User: The target is a DinB-like domain-containing protein from Deinococcus.

Target sequence: MTLKNELALSRPAALTPEIAMGLGMLQMARERTLRTVESLLPGSLDVLVNGHTIGSLLYHIALVELDWLYVEVKQEELPDWCTSLFPIEHRNSDDNLSQVLGDPLSKHLERLSRVRQELLQTYQNMTADDFAKPRSLSHYDVTPEWVLFHLLHHESLHFGQIQTLIRVAGLRDAEFRYLMS

Starting binder: GIFGRSPEERVKRRAEAMAALPPDFELFALAFVDRVVDLVENNDDLSEEDREDLLNRMNEVLEKYDVI

The predicted pose of the binder on its target:
Amino acid sequence: MTLKNELALSRPAALTPEIAMGLGMLQMARERTLRTVESLLPGSLDVLVNGHTIGSLLYHIALVELDWLYVEVKQEELPDWCTSLFPIEHRNSDDNLSQVLGDPLSKHLERLSRVRQELLQTYQNMTADDFAKPRSLSHYDVTPEWVLFHLLHHESLHFGQIQTLIRVAGLRDAEFRYLMS
Amino acid sequence: GIFGRSPEERVKRRAEAMAALPPDFELFALAFVDRVVDLVENNDDLSEEDREDLLNRMNEVLEKYDVI
């Protein structure tokens, strides 16, 4: 037992240390997102603030991870299970993020987890050479390593956006429960 | 489909966005979103109009980034 907090990265298993580190960074960012949304008052996911809802942003985070994984990294068609999890098109006719309303938190967690399961299975078995090997696309080359960095940054930016929505709409219990739990 | 646009169209759109964005746009986006969060959480002097303006500017930055 320790009397001192440890600031350390928890790493998923992977064949190479740099991949495990990258996956651990994604895991830490995801844990932060989940901790934040699990603490919200009932009904918070569907509150519209400045054209966005928290639920729609969670859907978007899952879709962007899915997109980069399949188009850039795997270069494969989307599997059939995606259709039932993602019934709403990513963007509307105005090219804005589609609103995703009425889903419980558990459904959003299912989307995030299912996509992450595929990402983990893909990355955990890569060699270091594979991780750094560019994938060729019509307009650019990109490495699986760069994709992990991009996905980390993408979720972290939307986490900041979610924080501002929570504050603006008063979606959190006024007590400091999250600090003591 | 799930994404509307084809995979090739999405890749082309990303390439065009990356070419159009200034160098270090990613670092700018991080710093800007962090500043908006700080202002919204810690500045009780903001009017409703100013708060909405900050959210609009944040959305503009994120929309440019999300093409990538």

Model: Every structure and outcome here comes from a computational prediction, not from an experiment.

User: The first trial puts R5N/K12L/R13Y/M58N into the binder. How does it do?

Model: It scores below the starting design, which remains the baseline. Binder Arg5 and Arg13 both form salt bridges with target Asp95, and neither neutral replacement keeps a stable contact. On helix 3, Met58 lies against target Gln161 and Thr164, whereas the shorter Asn only grazes Thr164. Leu12 still meets target His139, so lost charge pairing and thinner packing are the likelier costs.

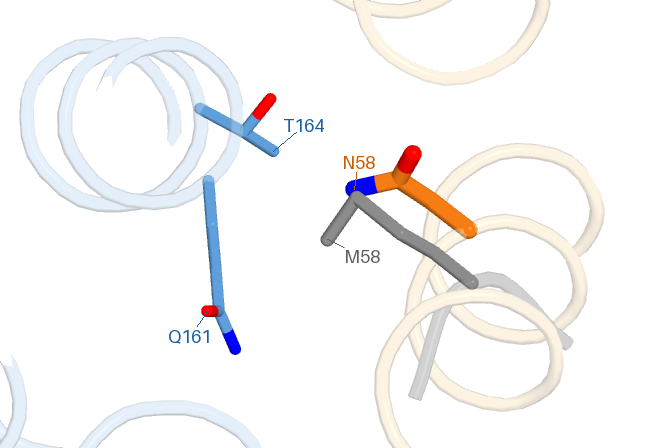
M58N beside target Gln161 and Thr164, with the old side chain gray, the new one orange and target residues blue. These views use one predicted model apiece and draw its polar contacts as dashes; the text follows the consensus of the predictions, so the two can differ.

User: What about F3M/R14H/A15G/V36R?

Model: That scores far below the baseline, and the binder cannot be placed with confidence. In the baseline, Phe3 in the N-terminal loop nestles among target Leu63, Leu66, Asp67, Leu78 and His90. Binder Arg14 on helix 1 pairs with target Asp67 and Glu72, which a shorter, mostly neutral His would struggle to do. Gly15 may also loosen that helix, but the four effects cannot be separated.

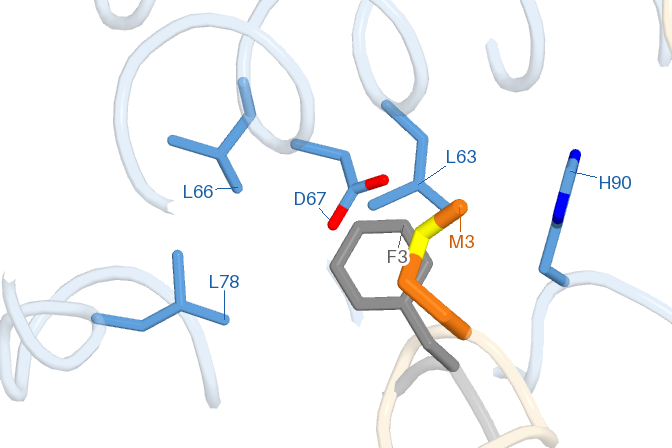
F3M among target Leu63, Leu66, Asp67, Leu78 and His90.

User: And F3Q/E26Q/D44P?

Model: The result falls below the baseline. Polar Gln3 keeps none of the contacts the Phe ring makes in its largely hydrophobic pocket. On helix 2, Gln26 gives up the Glu's hydrogen bond to target His153, and Pro44 removes a loop salt bridge to target Arg167. Any of these could contribute.

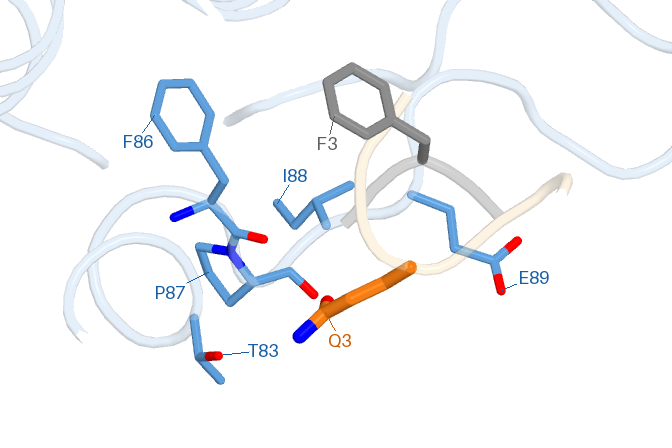
F3Q near target Thr83, Phe86, Pro87, Ile88 and Glu89, with the old binder laid onto the new pose.

User: How does F3S/R5V/R14Y fare?

Model: It scores far below the baseline, with no reliable binding arrangement. Ser is too small to fill the space of binder Phe3, and Val5 and Tyr14 lack the charges that pair with target Asp95, Asp67 and Glu72. The binder's N-terminal region plausibly loses too many attachments at once.

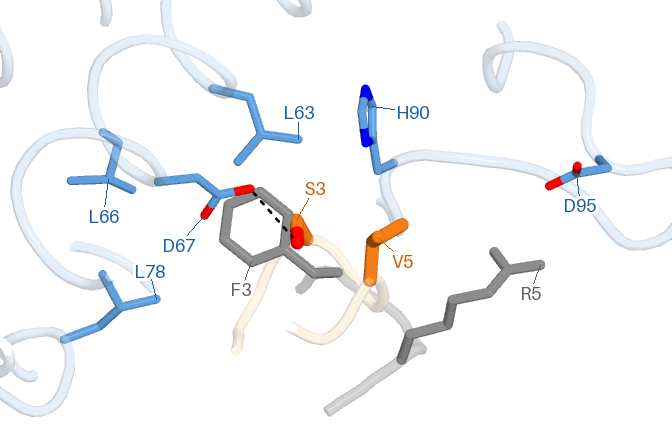
F3S and R5V with target Leu63, Leu66, Asp67, Leu78, His90 and Asp95.

User: What happens with M58Y/E63Q/I68N?

Model: This trial comes in below the baseline. Despite its size, Tyr58 only brushes target Thr164 and loses the Met's contact with Gln161. At the binder's C-terminus, Asn68 keeps the backbone hydrogen bond to target Trp68 but trades His150 for His90. Gln63 gains a hydrogen bond to target His52, while the binder's bonds to target His153 from Glu26 and to Asn50 from Asn56 disappear.

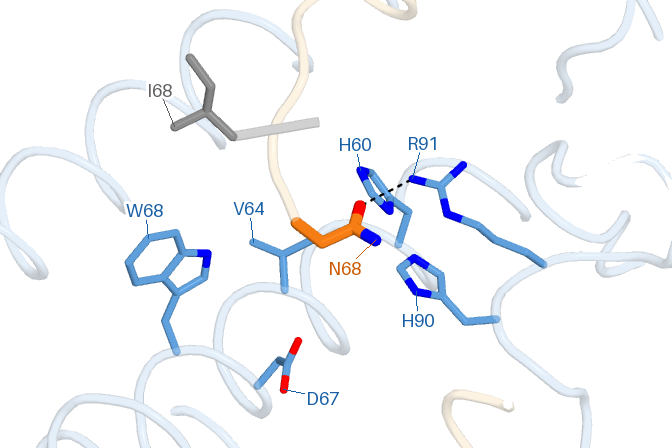
I68N with target His60, Val64, Asp67, Trp68, His90 and Arg91, the old binder laid onto the new pose.

User: Next is R14Y/N59D/Y65Q.

Model: It lands far below the baseline, and the predicted placement is unreliable. Binder Arg14 again loses its charge. On helix 3, Asn59 hydrogen-bonds to target Asn50 and Gln161, and Asp lacks its donor group. Tyr65, which lies along target His150, His154 and Leu157, loses its ring. Arg14 is the common thread in the large drops so far, though it never changes alone.

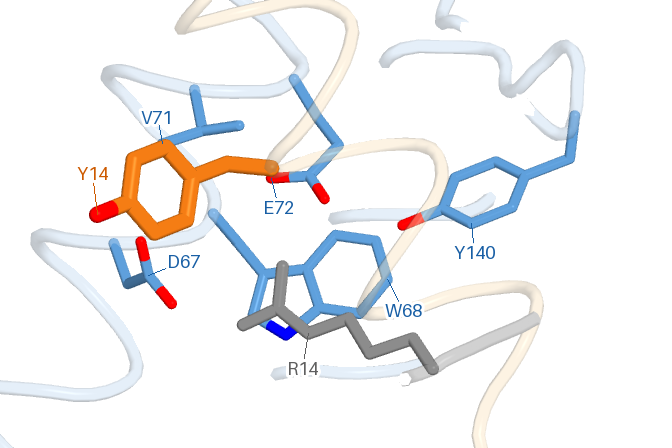
R14Y with target Asp67, Trp68, Val71, Glu72 and Tyr140, the variant laid onto the earlier design's pose.

User: Where does R13K/E26A/V37I/I68F end up?

Model: It scores below the baseline. Lys13 preserves the salt bridge to target Asp95, and Phe68 keeps the contacts with target Trp68 and His150. The clearer losses are on helix 2, where Ala26 cannot hydrogen-bond to target His153 and Ile37 touches target Gly160 but no longer Thr164. Those two mutations are the more plausible causes.

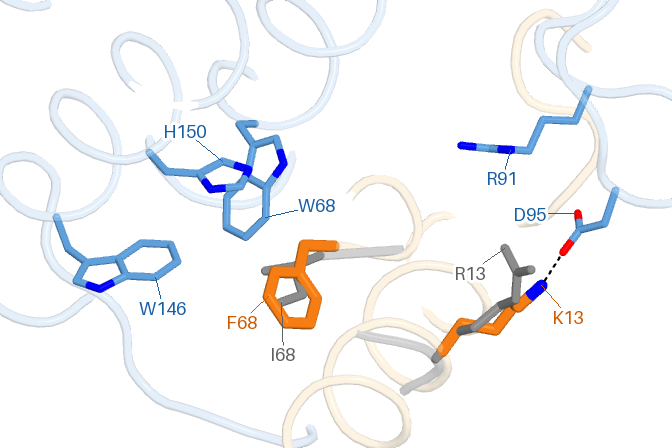
I68F and R13K with target Trp68, Arg91, Asp95, Trp146 and His150.

User: What does R5F/E63V do?

Model: The pair scores below the baseline. Phe5 stays loosely near target Asp95 but cannot form the Arg's salt bridge. Val63 gives up only a marginal contact with target Asn96, although its branched side chain is also less suited to a helix. The lost charge is a reasonable suspect.

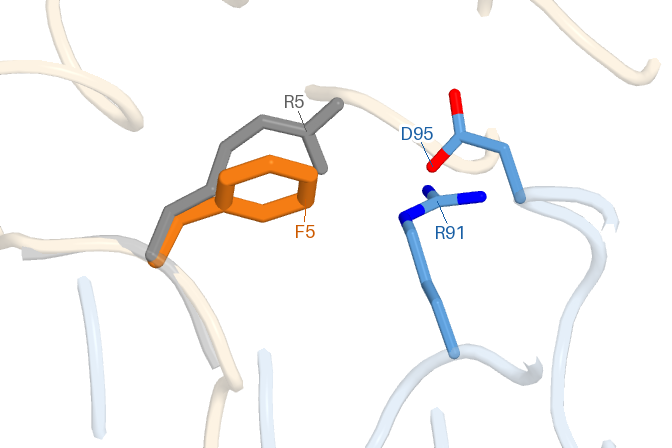
R5F beside target Arg91 and Asp95.

User: And N56D/I68V?

Model: That scores about level with the baseline, so it is not carried forward. Asp56 on helix 3 hydrogen-bonds to target Asn50 just as Asn does. The smaller Val68 only skims target Trp68 and His150, suggesting that a close fit at the binder's tail is dispensable.

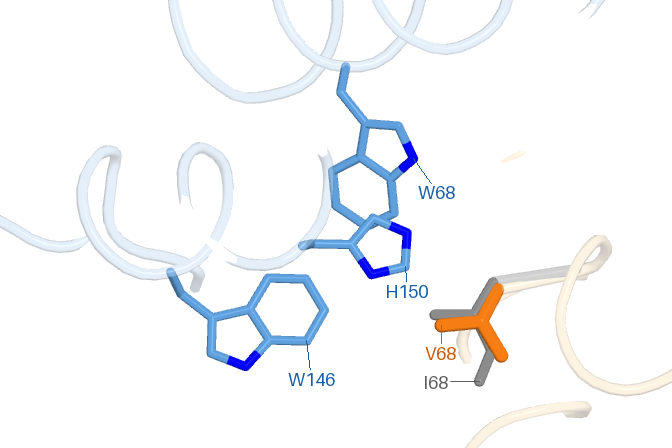
I68V near target Trp68, Trp146 and His150.

User: How about E26L/E41K/E52V/N59Y?

Model: This one ranks below the baseline. Leu26 loses the hydrogen bond to target His153. Lys41 reverses a charge beside target Arg167, and its contacts there vanish, perhaps through repulsion. Tyr59 still bonds to target Asn50 but drops the Asn's links to that residue's backbone and to Gln161. Val52 has no lasting contact.

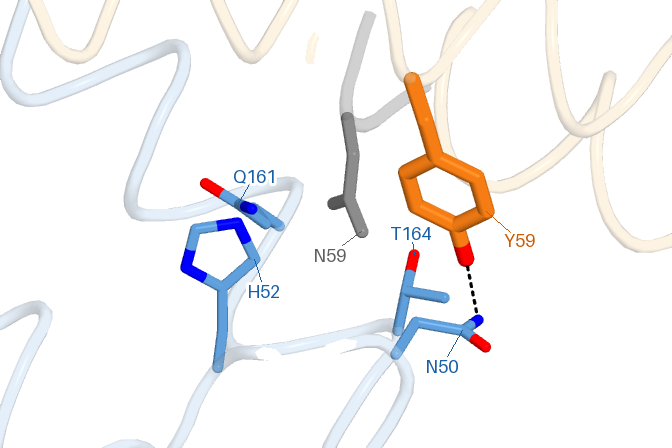
N59Y with target Asn50, His52, Gln161 and Thr164.

User: What comes of R13Y/A29F/E63T?

Model: It scores below the baseline. Tyr13 replaces the salt bridge to target Asp95 with a hydrogen bond, which may be a poor exchange even though it removes a positive charge near target Arg91. Phe29 on helix 2 meets target Leu157, as Ala already does, and Thr63 stays on the fringe of the interface.

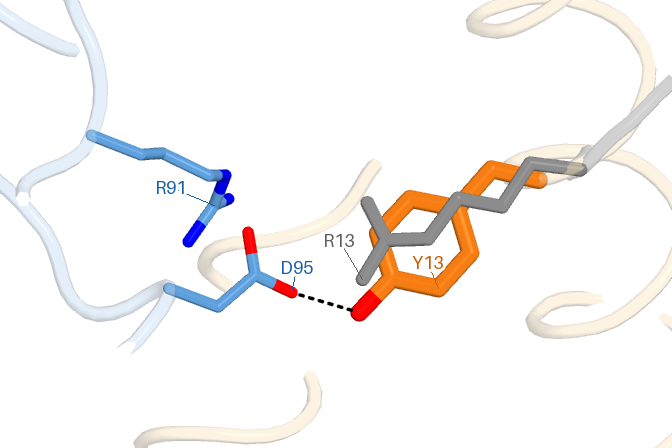
R13Y beside target Arg91 and Asp95.

User: Now G1N/M18R/M58Q/Y65Q?

Model: This combination scores above the baseline and replaces it. Gln58 keeps the contact with target Thr164 and adds a hydrogen bond to it, which neither Asn nor Tyr makes. Its Met-like length and polar tip may suit that hydroxyl. Binder Glu41 also gains a salt bridge to target Arg167.

There are losses too: Gln65 retains only target Leu157, Arg18 leaves target Tyr140 to hover near Trp146 and His150, and binder Glu26 loses its hydrogen bond. Asn1 remains peripheral. No single mutation can take the credit, but Y65Q is evidently tolerable here.

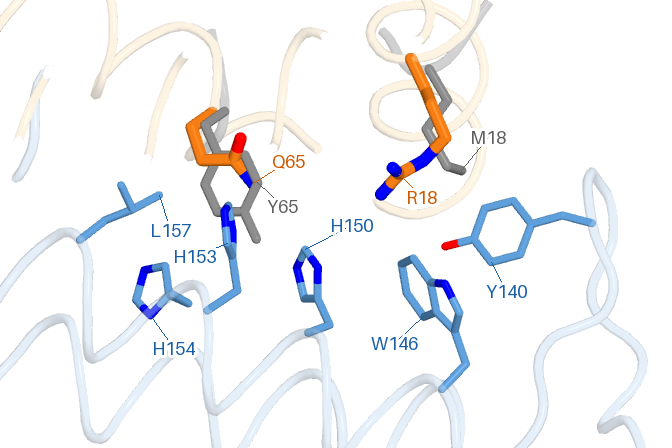
Y65Q and M18R with target Tyr140, Trp146, His150, His153, His154 and Leu157.

User: On that baseline, what does R5Q/N59E give?

Model: It scores below the new baseline. Gln5 loses the salt bridge to target Asp95, like the earlier neutral replacements. Glu59 hydrogen-bonds to target Asn50 and His52 but gives up the bond to the Asn50 backbone, possibly because it lacks an amide donor.

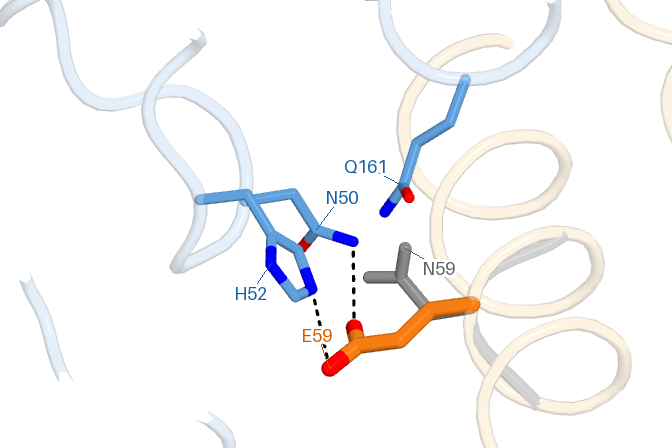
N59E with target Asn50, His52 and Gln161.

User: And G4L/L55F?

Model: These score above the baseline, and both are carried forward. On helix 3, Leu55 touches target Asn50 and Val168, whereas Phe55 settles among Val49, His52, Gln161, Thr164 and Leu165. The broad ring appears to fill this partly hydrophobic hollow better. Leu4, like the Gly before it, only brushes target Glu89, so Phe55 is the likelier contributor, though it is not tested alone.

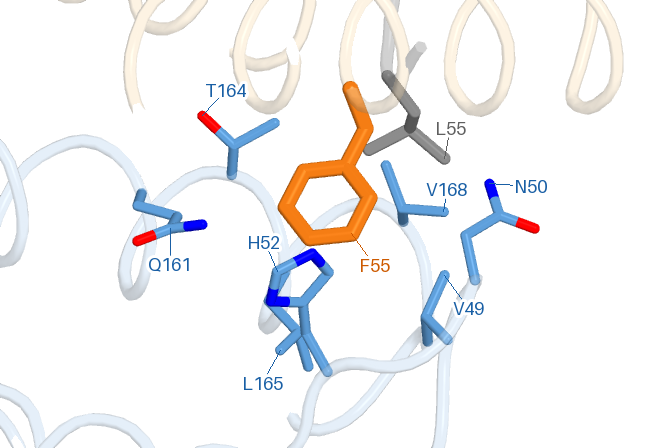
L55F among target Val49, Asn50, His52, Gln161, Thr164, Leu165 and Val168.

User: What about P7M/R14H/E52Y/Q58Y?

Model: The design scores far below the baseline, with no dependable model of the complex. Binder Arg14, which bridges target Asp67 and Glu72 and rests against Trp68, is replaced again. The mutations also remove Pro7, which sits on target Val71, and Gln58, which bonds to target Thr164. Glu52 has little contact to lose. The pattern points toward Arg14 without isolating it.

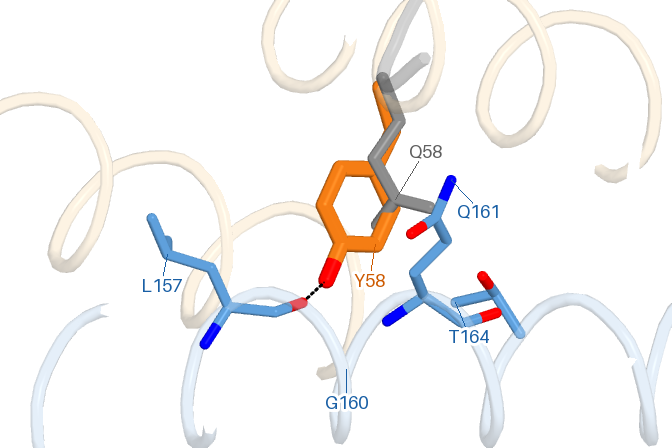
Q58Y with target Leu157, Gly160, Gln161 and Thr164.

User: How does E8Y/E52L/E63Q compare?

Model: It scores above the baseline and takes its place. Three Glu residues with little or no contact become neutral side chains that reach the target. Tyr8 on helix 1 lies against target Ser138 and His139, Leu52 makes a hydrophobic contact with target Val168, and Gln63 hydrogen-bonds to target Asn96. Binder Leu4 also gains a backbone hydrogen bond to target Glu89. The benefit may be shared, and E63Q's earlier appearance in a lower-scoring trial shows how hard it is to judge one mutation in a group.

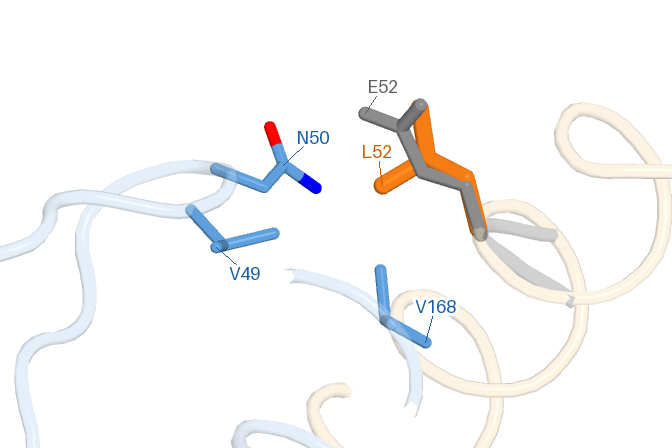
E52L near target Val49, Asn50 and Val168.

User: And R10K/E26S/E41I?

Model: That falls far below the baseline, and the binder's position becomes uncertain. In the baseline, binder Arg10 pairs with target Asp67, Glu26 contacts target His153, and Glu41 lies against target Arg167 while pairing with Arg172. Lys keeps the charge but not Arg's forked hydrogen-bonding group, Ser is short, and Ile is uncharged. Disturbing these separate sites together may explain the size of the drop.

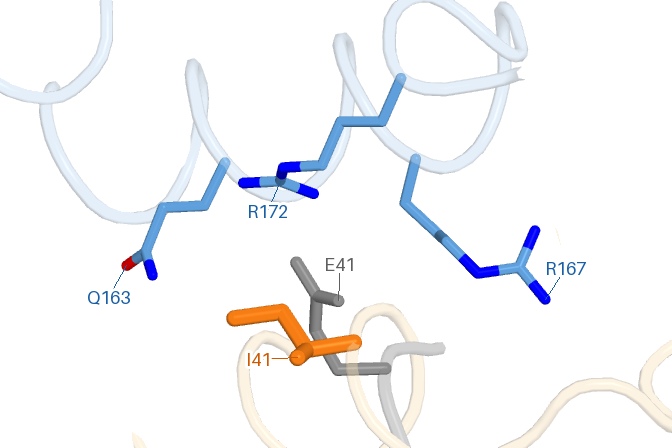
E41I with target Gln163, Arg167 and Arg172, the variant laid onto the earlier design's pose.

User: Which design is best overall, and what does this target want?

Model: The best carries G1N/G4L/E8Y/M18R/E52L/L55F/M58Q/E63Q/Y65Q. It scores far above the start, with a confidently predicted interface.

Final binder: NIFLRSPYERVKRRAEARAALPPDFELFALAFVDRVVDLVENNDDLSEEDRLDLFNRQNEVLQKQDVI

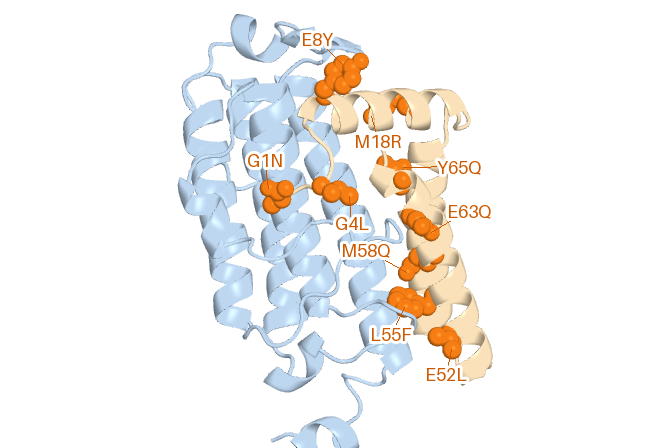
The whole final complex, with the target pale blue, the binder pale orange and side chains that differ from the start as orange spheres.

The predictions favor positive charge on the binder's N-terminal region: Arg14 facing target Asp67 and Glu72, Arg10 facing Asp67, and Arg5 and Arg13 facing Asp95. They also favor aromatic rings in two hollows, with binder Phe3 beside target Leu63 and Leu78, and Phe55 beside target Val49 and Leu165. At the edges, binder Tyr8 and Leu52 extend the packing.

Hydrophobic binder residues Leu30, Val33 and Leu62 cover target Leu157, while Glu26 meets target His153 and Glu41 faces the target's arginines. On helix 3, the predictions favor amides at binder positions 58, 59 and 63 for hydrogen bonding. Binder Asp66, never varied, bonds to target His60, His154 and His158.

The changes to avoid are replacing binder Arg14, Phe3, Glu26 or Asn59, neutralizing positions 5 or 13, and removing the negative charge at 41. Each appears only in lower-scoring trials, although always alongside other mutations.